User: The target is an amino acid-binding protein from Myxococcia.

Target sequence: MFQKDIQLCVFLRNQVGKLAEVCDLLGSRGVNIRALNVSPGPDFGVMRMVVDEAGRAEAALEEQGLPFLEVEVLTAELPNRPGMAARLGKKLSEAGVNIEYTFFSGGAPETTALMVFMVSDIEKALECLKDCSLE

Starting antibody Fv, numbered sequentially along each chain: VH: QVQLQESGPGLVKPSETLSLTCTVSGYSDTRDSYWNWIRQPFGKGLEWMGYIVSRGRTVFNPSLKNRVTISRDTSKNQFSLKLSSVTAADTAVYYCARLVLTSYKWYWGQGTTVTVSS VL: DIQMTQSPSSLSASVGDRVTITCRASQDISDNLNWYQQKPGKAPKLLIYYADSLQSGVPSRFSGSGSGTDYTFTISSLQPEDIATYFCQQTRKFPQTFGGGTKLEIK

Predicted structure:
Amino acid sequence: MFQKDIQLCVFLRNQVGKLAEVCDLLGSRGVNIRALNVSPGPDFGVMRMVVDEAGRAEAALEEQGLPFLEVEVLTAELPNRPGMAARLGKKLSEAGVNIEYTFFSGGAPETTALMVFMVSDIEKALECLKDCSLE
Amino acid sequence: QVQLQESGPGLVKPSETLSLTCTVSGYSDTRDSYWNWIRQPFGKGLEWMGYIVSRGRTVFNPSLKNRVTISRDTSKNQFSLKLSSVTAADTAVYYCARLVLTSYKWYWGQGTTVTVSS
Amino acid sequence: DIQMTQSPSSLSASVGDRVTITCRASQDISDNLNWYQQKPGKAPKLLIYYADSLQSGVPSRFSGSGSGTDYTFTISSLQPEDIATYFCQQTRKFPQTFGGGTKLEIK
């Protein structure tokens, strides 16, 4: 299943405890983080997440005065089996869609995984995946 | 180089609505920024009034008791402040300011003085 | 809201003196603090961000330090062009709040 979704970005300046603070906040408001990536850097870490209730997450962050960005991304629910990401990447490449970054939720082998893609053209990505089955 | 310039009437009568516009020029990628209004009453400290983001979401300082509205006109690359029911206490220098979230740096306009007087 | 208490409110010093200004936050702001210089009729100019990081183009005589709730701004050797009002801003969360300012004059 392929969708356009909202990724939230929070920029972490003091990395000790900040990730936990954001996760605790969202958890206290009943928001489930479906996929999470943290990219460290010399001055900033970037926390990227896709959540089940984006509006509620945004309200929680605003209530605490914490700044964040909203970015449109492609999400794909894939069988958690070898080669699934490679097949999806090949189809996007064949359609001329560039992947700027990707991450996934991970999980047990018998479950589905959520993959998050930052792509150059989300509408073209959705169109080229319209009839795609990755079973 | 992104530049910010405030504009609007320098004199506003009590009980009326103060209205200012910030024109953004130069670099136009606005998705990484919060667009703020900040004021400095004469002889007093700075007060943050609120922000708007590129998608239209707004947050206001609760201390201003719902008198503040911030809006954006993307076709003109502008954002605007309205402050209702003004009094002499609202006399201040008003600044628009950009917070760039990827760097946490603040970029300020030059400021415009608004006097509330009969 | 996070209150910022700045001291002193005014200061008079001689060229070459070491000048120290402090800001105290009502709660932990985890180094999310800026220092500004503001000259009359001008917009604030950022000098120090994230408590101790020097903004590009700012002379090295300006510095910041501190942690938690207590922060200090220092001019190591005061110059005549440093006459201004200085203030802090907590950047931990919204509403953004500012210190009351320190008016610095040369004797």

Every structure and outcome here is a computed prediction, not a laboratory measurement.

Does VH R55K/L101I with VL Y49K/R92Q impair binding?

Expert: Yes, predicted binding is impaired, so the start remains the working design. VH Leu101 lies against target Phe11, Pro67, Phe68 and Leu69, whereas isoleucine reaches only Phe11, perhaps because it branches closer to the backbone. Salt bridges from VH Arg55 to target Glu70 and VL Arg92 to target Glu21 also disappear.

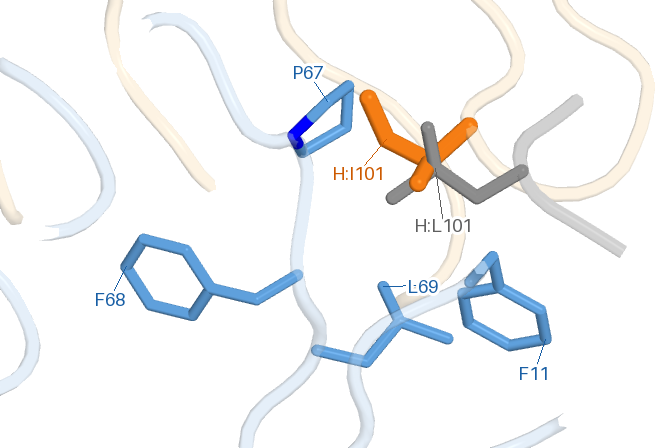
VH L101I near target Phe11, Pro67, Phe68 and Leu69, with the old side chain gray, the new orange and the target blue. Each close-up shows one of several predicted models, with close polar atoms joined by dashes; only those that persist from model to model count as bonds in the text.

User: Does VH D32E/R57H/L101Y strengthen or weaken the complex?

Expert: It is predicted to weaken it greatly, leaving no reliable pose. Histidine probably cannot sustain VH Arg57's salt bridges to target Glu62 and Glu70, though the other mutations may contribute.

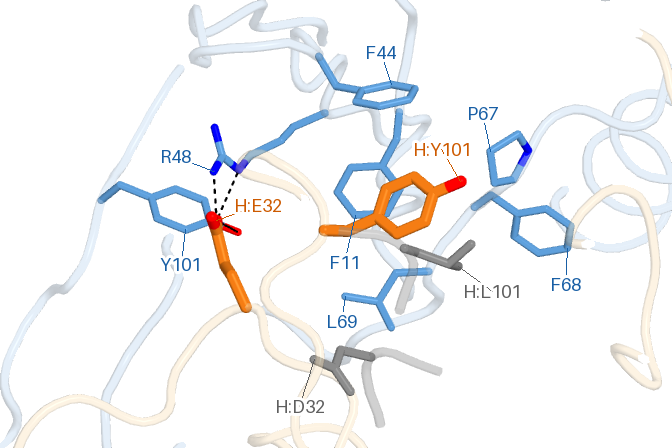
VH L101Y and D32E beside target Phe11, Phe44, Arg48 and Leu69.

User: With VH Y34D/R55Y/R57N/Y104W, would the complex be more or less stable?

Expert: Far less stable in the prediction, with the new contacts uncertain. Removing two arginines and adding aspartate plausibly suits the acidic target Glu62 and Glu70 poorly. VH Tyr34 also gives up the side chain that touches target Pro67 and hydrogen-bonds to the Phe68 backbone.

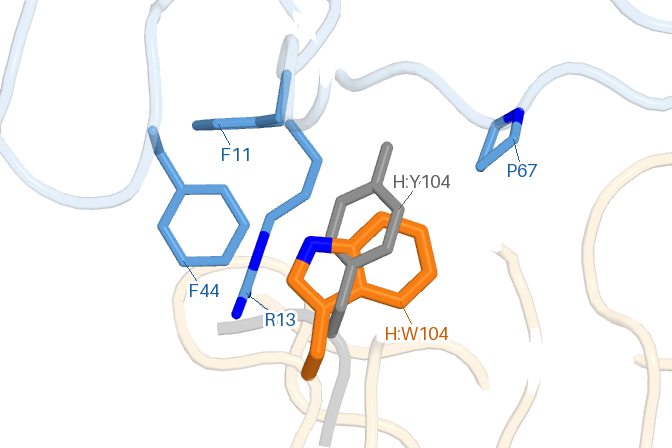
VH Y104W laid onto the working design's pose, near target Phe11, Arg13, Phe44 and Pro67.

User: Does VH T30S/V53A/R55Y impair binding?

Expert: No, predicted binding improves, and this becomes the working design. VH Tyr55 trades arginine's salt bridge for packing along target Phe68, Leu69 and Glu70, plus a hydrogen bond to the Phe68 backbone. VH Arg57 switches a salt bridge from target Glu70 to Glu58. VH positions 30 and 53 make no lasting contact, so the tyrosine is a likely but unproven contributor.

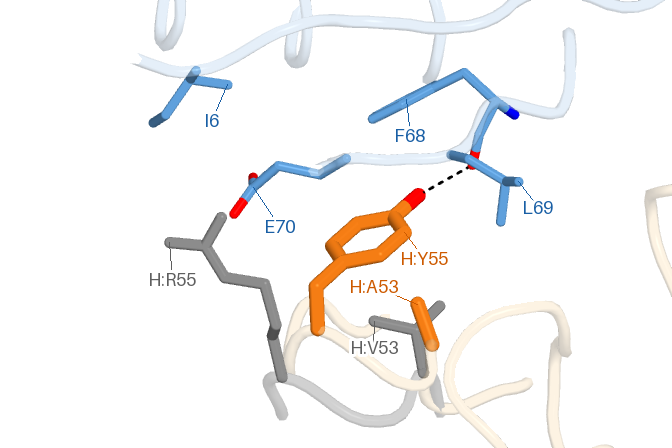
VH R55Y and V53A with target Ile6, Phe68, Leu69 and Glu70.

User: Does VH D32F/W35Y with VL Q55K/F94H strengthen or weaken the complex?

Expert: It strengthens the modelled complex, and all four mutations carry forward. VH Asp32 only grazes target Leu69, while phenylalanine finds suitably hydrophobic partners in target Phe11 and Val46. The pose shifts, and VH Arg31 pairs with target Glu100, although near the like-charged Arg48. These gains may outweigh the hydrogen bonds lost from VL position 94 to target Gly65 and VH Tyr55 to target Phe68.

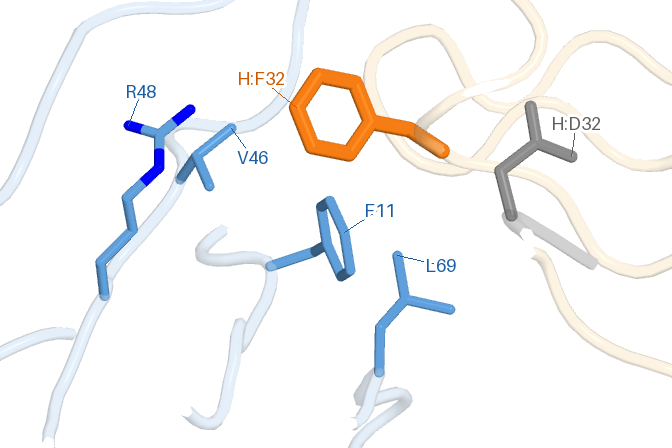
VH D32F among target Phe11, Val46, Arg48 and Leu69.

User: Would VH Y34L/A53R/S54N/G56R make the complex more or less stable?

Expert: Much less stable, as computed. VH Arg53 gains salt bridges to target Glu62 and Glu70, and VH Asn54 bonds to the Glu70 backbone. However, VH Leu34 lacks tyrosine's hydrogen bond and close packing, and VH Phe32 leaves target Val46. The added polar contacts apparently cannot compensate.

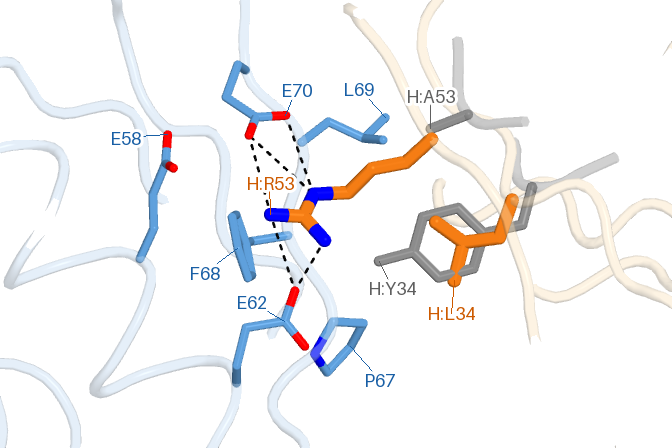
VH A53R and Y34L near target Glu62, Pro67, Phe68, Leu69 and Glu70.

User: Does VH S103P with VL S53T impair binding?

Expert: Yes, predicted binding suffers badly, and no dependable pose emerges. In the working design, VH Ser103 rests on target Pro42, while VL Ser53 just brushes target Arg13. Proline may distort the loop where neighboring VH Thr102 makes backbone hydrogen bonds with target Asp43 and Phe44.

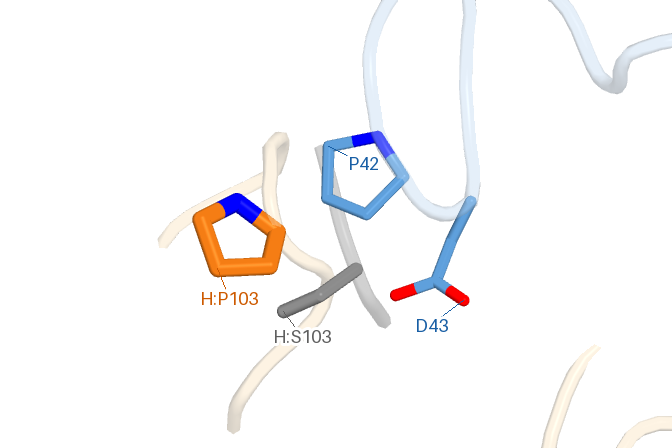
VH S103P beside target Pro42 and Asp43.

User: Does VH F32T/Y34W/Y104I with VL Y50F strengthen or weaken the complex?

Expert: It sharply weakens the predicted complex, leaving its geometry unclear. Four aromatic contacts change together, including VH Tyr104 on target Phe44 and VL Tyr50 on target Arg13 and Phe44. Threonine and isoleucine probably cover less hydrophobic surface than the rings they replace.

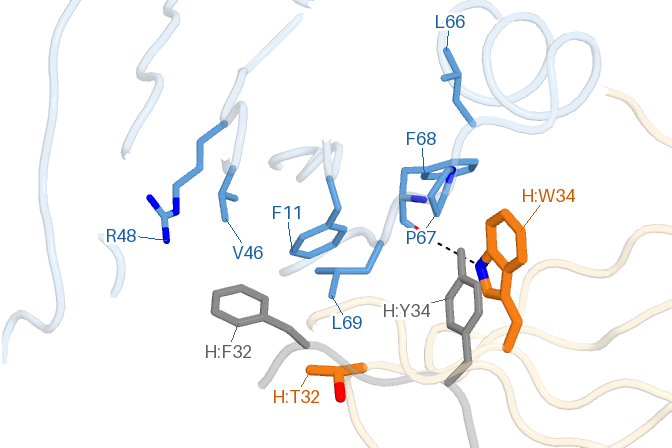
VH Y34W and F32T with target Phe11, Val46, Pro67, Phe68 and Leu69.

User: With VH R31K/S54G/Y55Q and VL Y50R, would the complex be more or less stable?

Expert: Far less stable by prediction, with no trustworthy placement. VH Ser54 and Tyr55 normally help cover target Leu69, which glycine and glutamine may do poorly. VL Arg50 could also repel target Arg13.

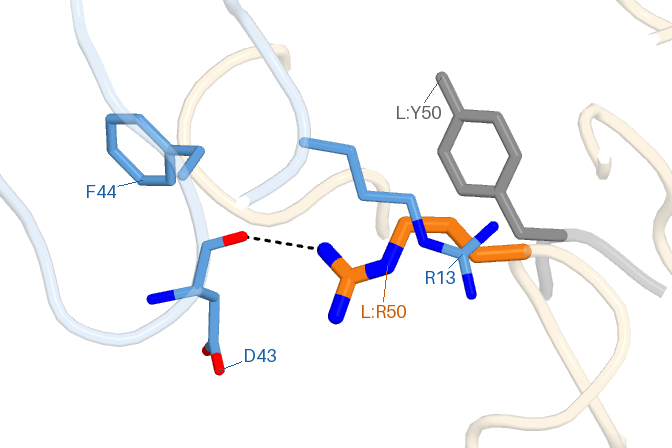
VL Y50R near target Arg13, Asp43 and Phe44.

User: Does VH Y34I/T102M with VL R92S impair binding?

Expert: Yes, computed binding falls steeply. VH Met102 reaches target Val46 but loses the backbone hydrogen bonds to Asp43 and Phe44. VH Ile34 loses the bond to target Phe68, and VL Ser92 exchanges target Gln64 for Gly65. Extra hydrophobic contact seems a poor substitute for those backbone anchors.

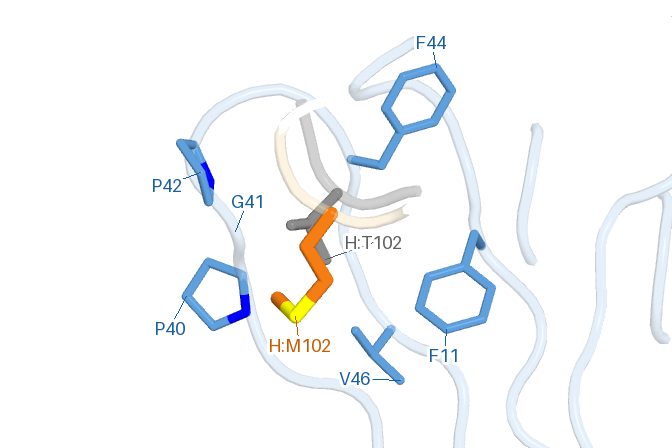
VH T102M among target Phe11, Pro42, Phe44 and Val46.

User: Does VH R57P/L101K strengthen or weaken the complex?

Expert: It is expected to weaken it severely, and the pose is unresolved. Proline cannot replace VH Arg57's salt bridge to target Glu62, and VH Lys101 would bring charge into the nonpolar patch of target Phe11, Pro67 and Leu69. Either could be costly.

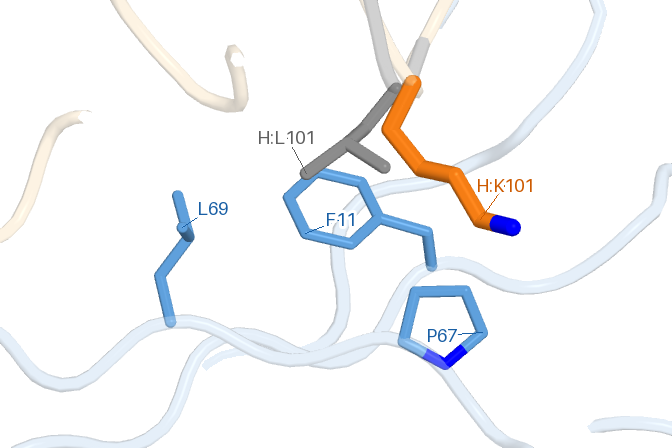
VH L101K laid onto the working design's pose, with target Phe11, Pro67 and Leu69.

User: Would VH S33F/R57W with VL Y50W make the complex more or less stable?

Expert: Much less stable in the model, with no convincing arrangement. The VH Arg57 charge that pairs with target Glu62 is again removed, and three bulkier side chains may crowd the interface.

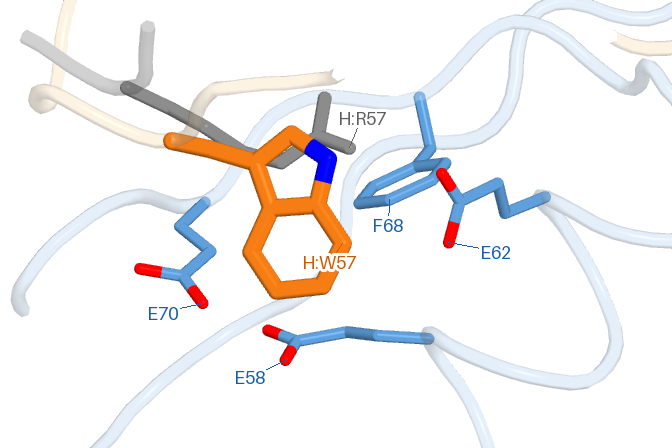
VH R57W beside target Glu58, Glu62, Phe68 and Glu70.

User: Does VH R31K/Y34D/L101Y with VL R92A impair binding?

Expert: Yes, predicted binding is heavily impaired. VH Lys31 and Tyr101 keep the main contacts of their predecessors. Suspicion therefore falls on VH Asp34, which loses target Pro67 and the Phe68 hydrogen bond, and VL Ala92, which loses target Gln64.

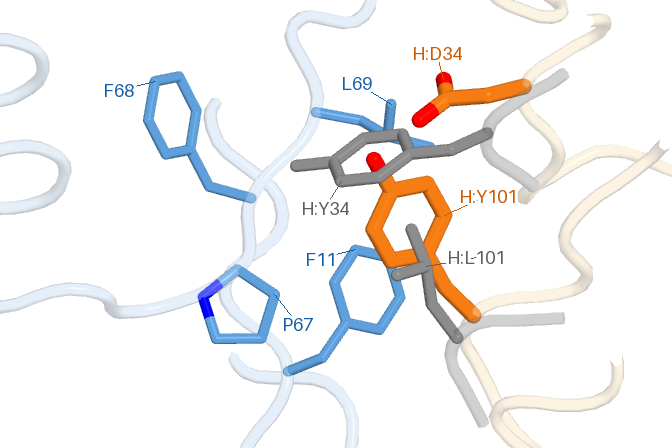
VH L101Y and Y34D near target Phe11, Pro67, Phe68 and Leu69.

User: Does VH V100D with VL R92K strengthen or weaken the complex?

Expert: It strengthens the predicted complex and becomes the working design. VL Lys92 still leans on target Gln64 but lacks arginine's hydrogen bonds, and VH position 100 has no persistent contact before or after. Target Pro42 passes from VH Ser103 to VH Thr102. These contacts do not explain the gain.

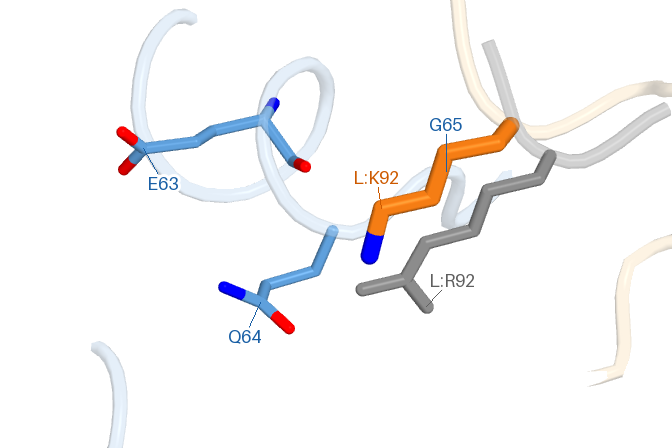
VL R92K with target Glu63, Gln64 and Gly65.

User: With VH Y34R/L101M and VL K92R, would the complex be more or less stable?

Expert: Far less stable, as modelled. VH Arg34 keeps the hydrogen bond to target Phe68, but neither it nor VH Met101 covers target Pro67, and VH Ser54 and Tyr55 leave target Leu69. VL Arg92 regains a bond to target Gln64, suggesting that hydrogen bonds are insufficient without the surrounding fit.

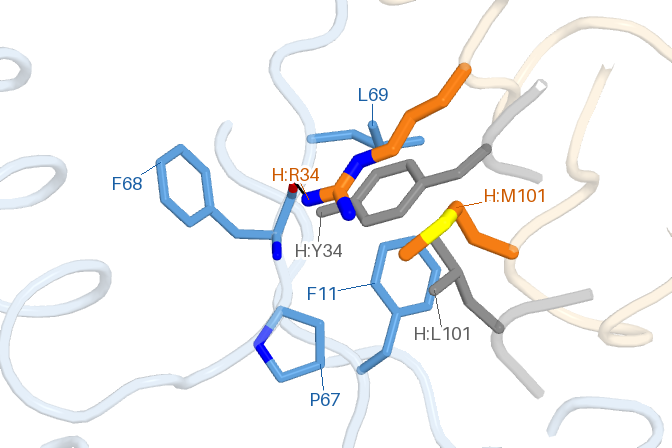
VH L101M and Y34R beside target Phe11, Pro67, Phe68 and Leu69.

User: Which design is best overall?

Expert: The one carrying VH T30S/D32F/W35Y/V53A/R55Y/V100D and VL Q55K/R92K/F94H. It is predicted to bind far better than the start, with a confidently modelled interface.

Its sequence: VH: QVQLQESGPGLVKPSETLSLTCTVSGYSDSRFSYYNWIRQPFGKGLEWMGYIASYGRTVFNPSLKNRVTISRDTSKNQFSLKLSSVTAADTAVYYCARLDLTSYKWYWGQGTTVTVSS VL: DIQMTQSPSSLSASVGDRVTITCRASQDISDNLNWYQQKPGKAPKLLIYYADSLKSGVPSRFSGSGSGTDYTFTISSLQPEDIATYFCQQTKKHPQTFGGGTKLEIK

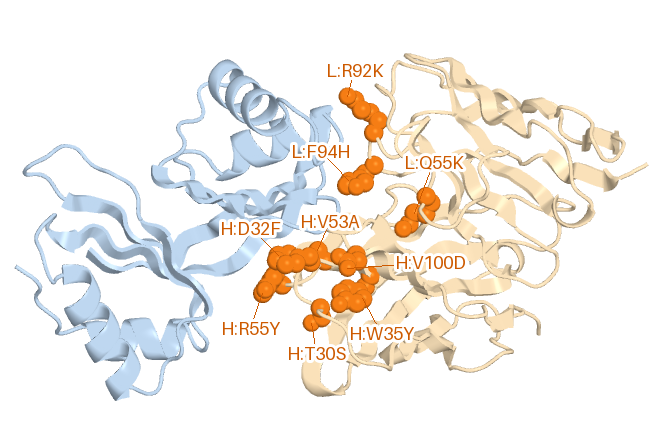
The whole final complex, with the target pale blue, the binder pale orange and side chains that differ from the start as orange spheres.

User: What does this target want from a binder?

Expert: The predictions favor closely fitted hydrophobic and aromatic side chains. VH Phe32 and Leu101 cover target Phe11, VH Tyr55 lies on target Leu69, Val71 and Met118, and VH Tyr104 joins VL Tyr49 and Tyr50 around target Phe44. VH position 34 favors tyrosine, which both packs and hydrogen-bonds, while VH Thr102 pairs its backbone with target Asp43 and Phe44. Around this core, positive VH Arg57 and Arg31 meet target Glu62 and Glu100, respectively.

They disfavor replacing VH Tyr34, Arg57 or Leu101 or VL Tyr50, and disturbing the loop at VH positions 102 and 103, even when new contacts appear. Because every design combines mutations, each single-position preference remains an inference.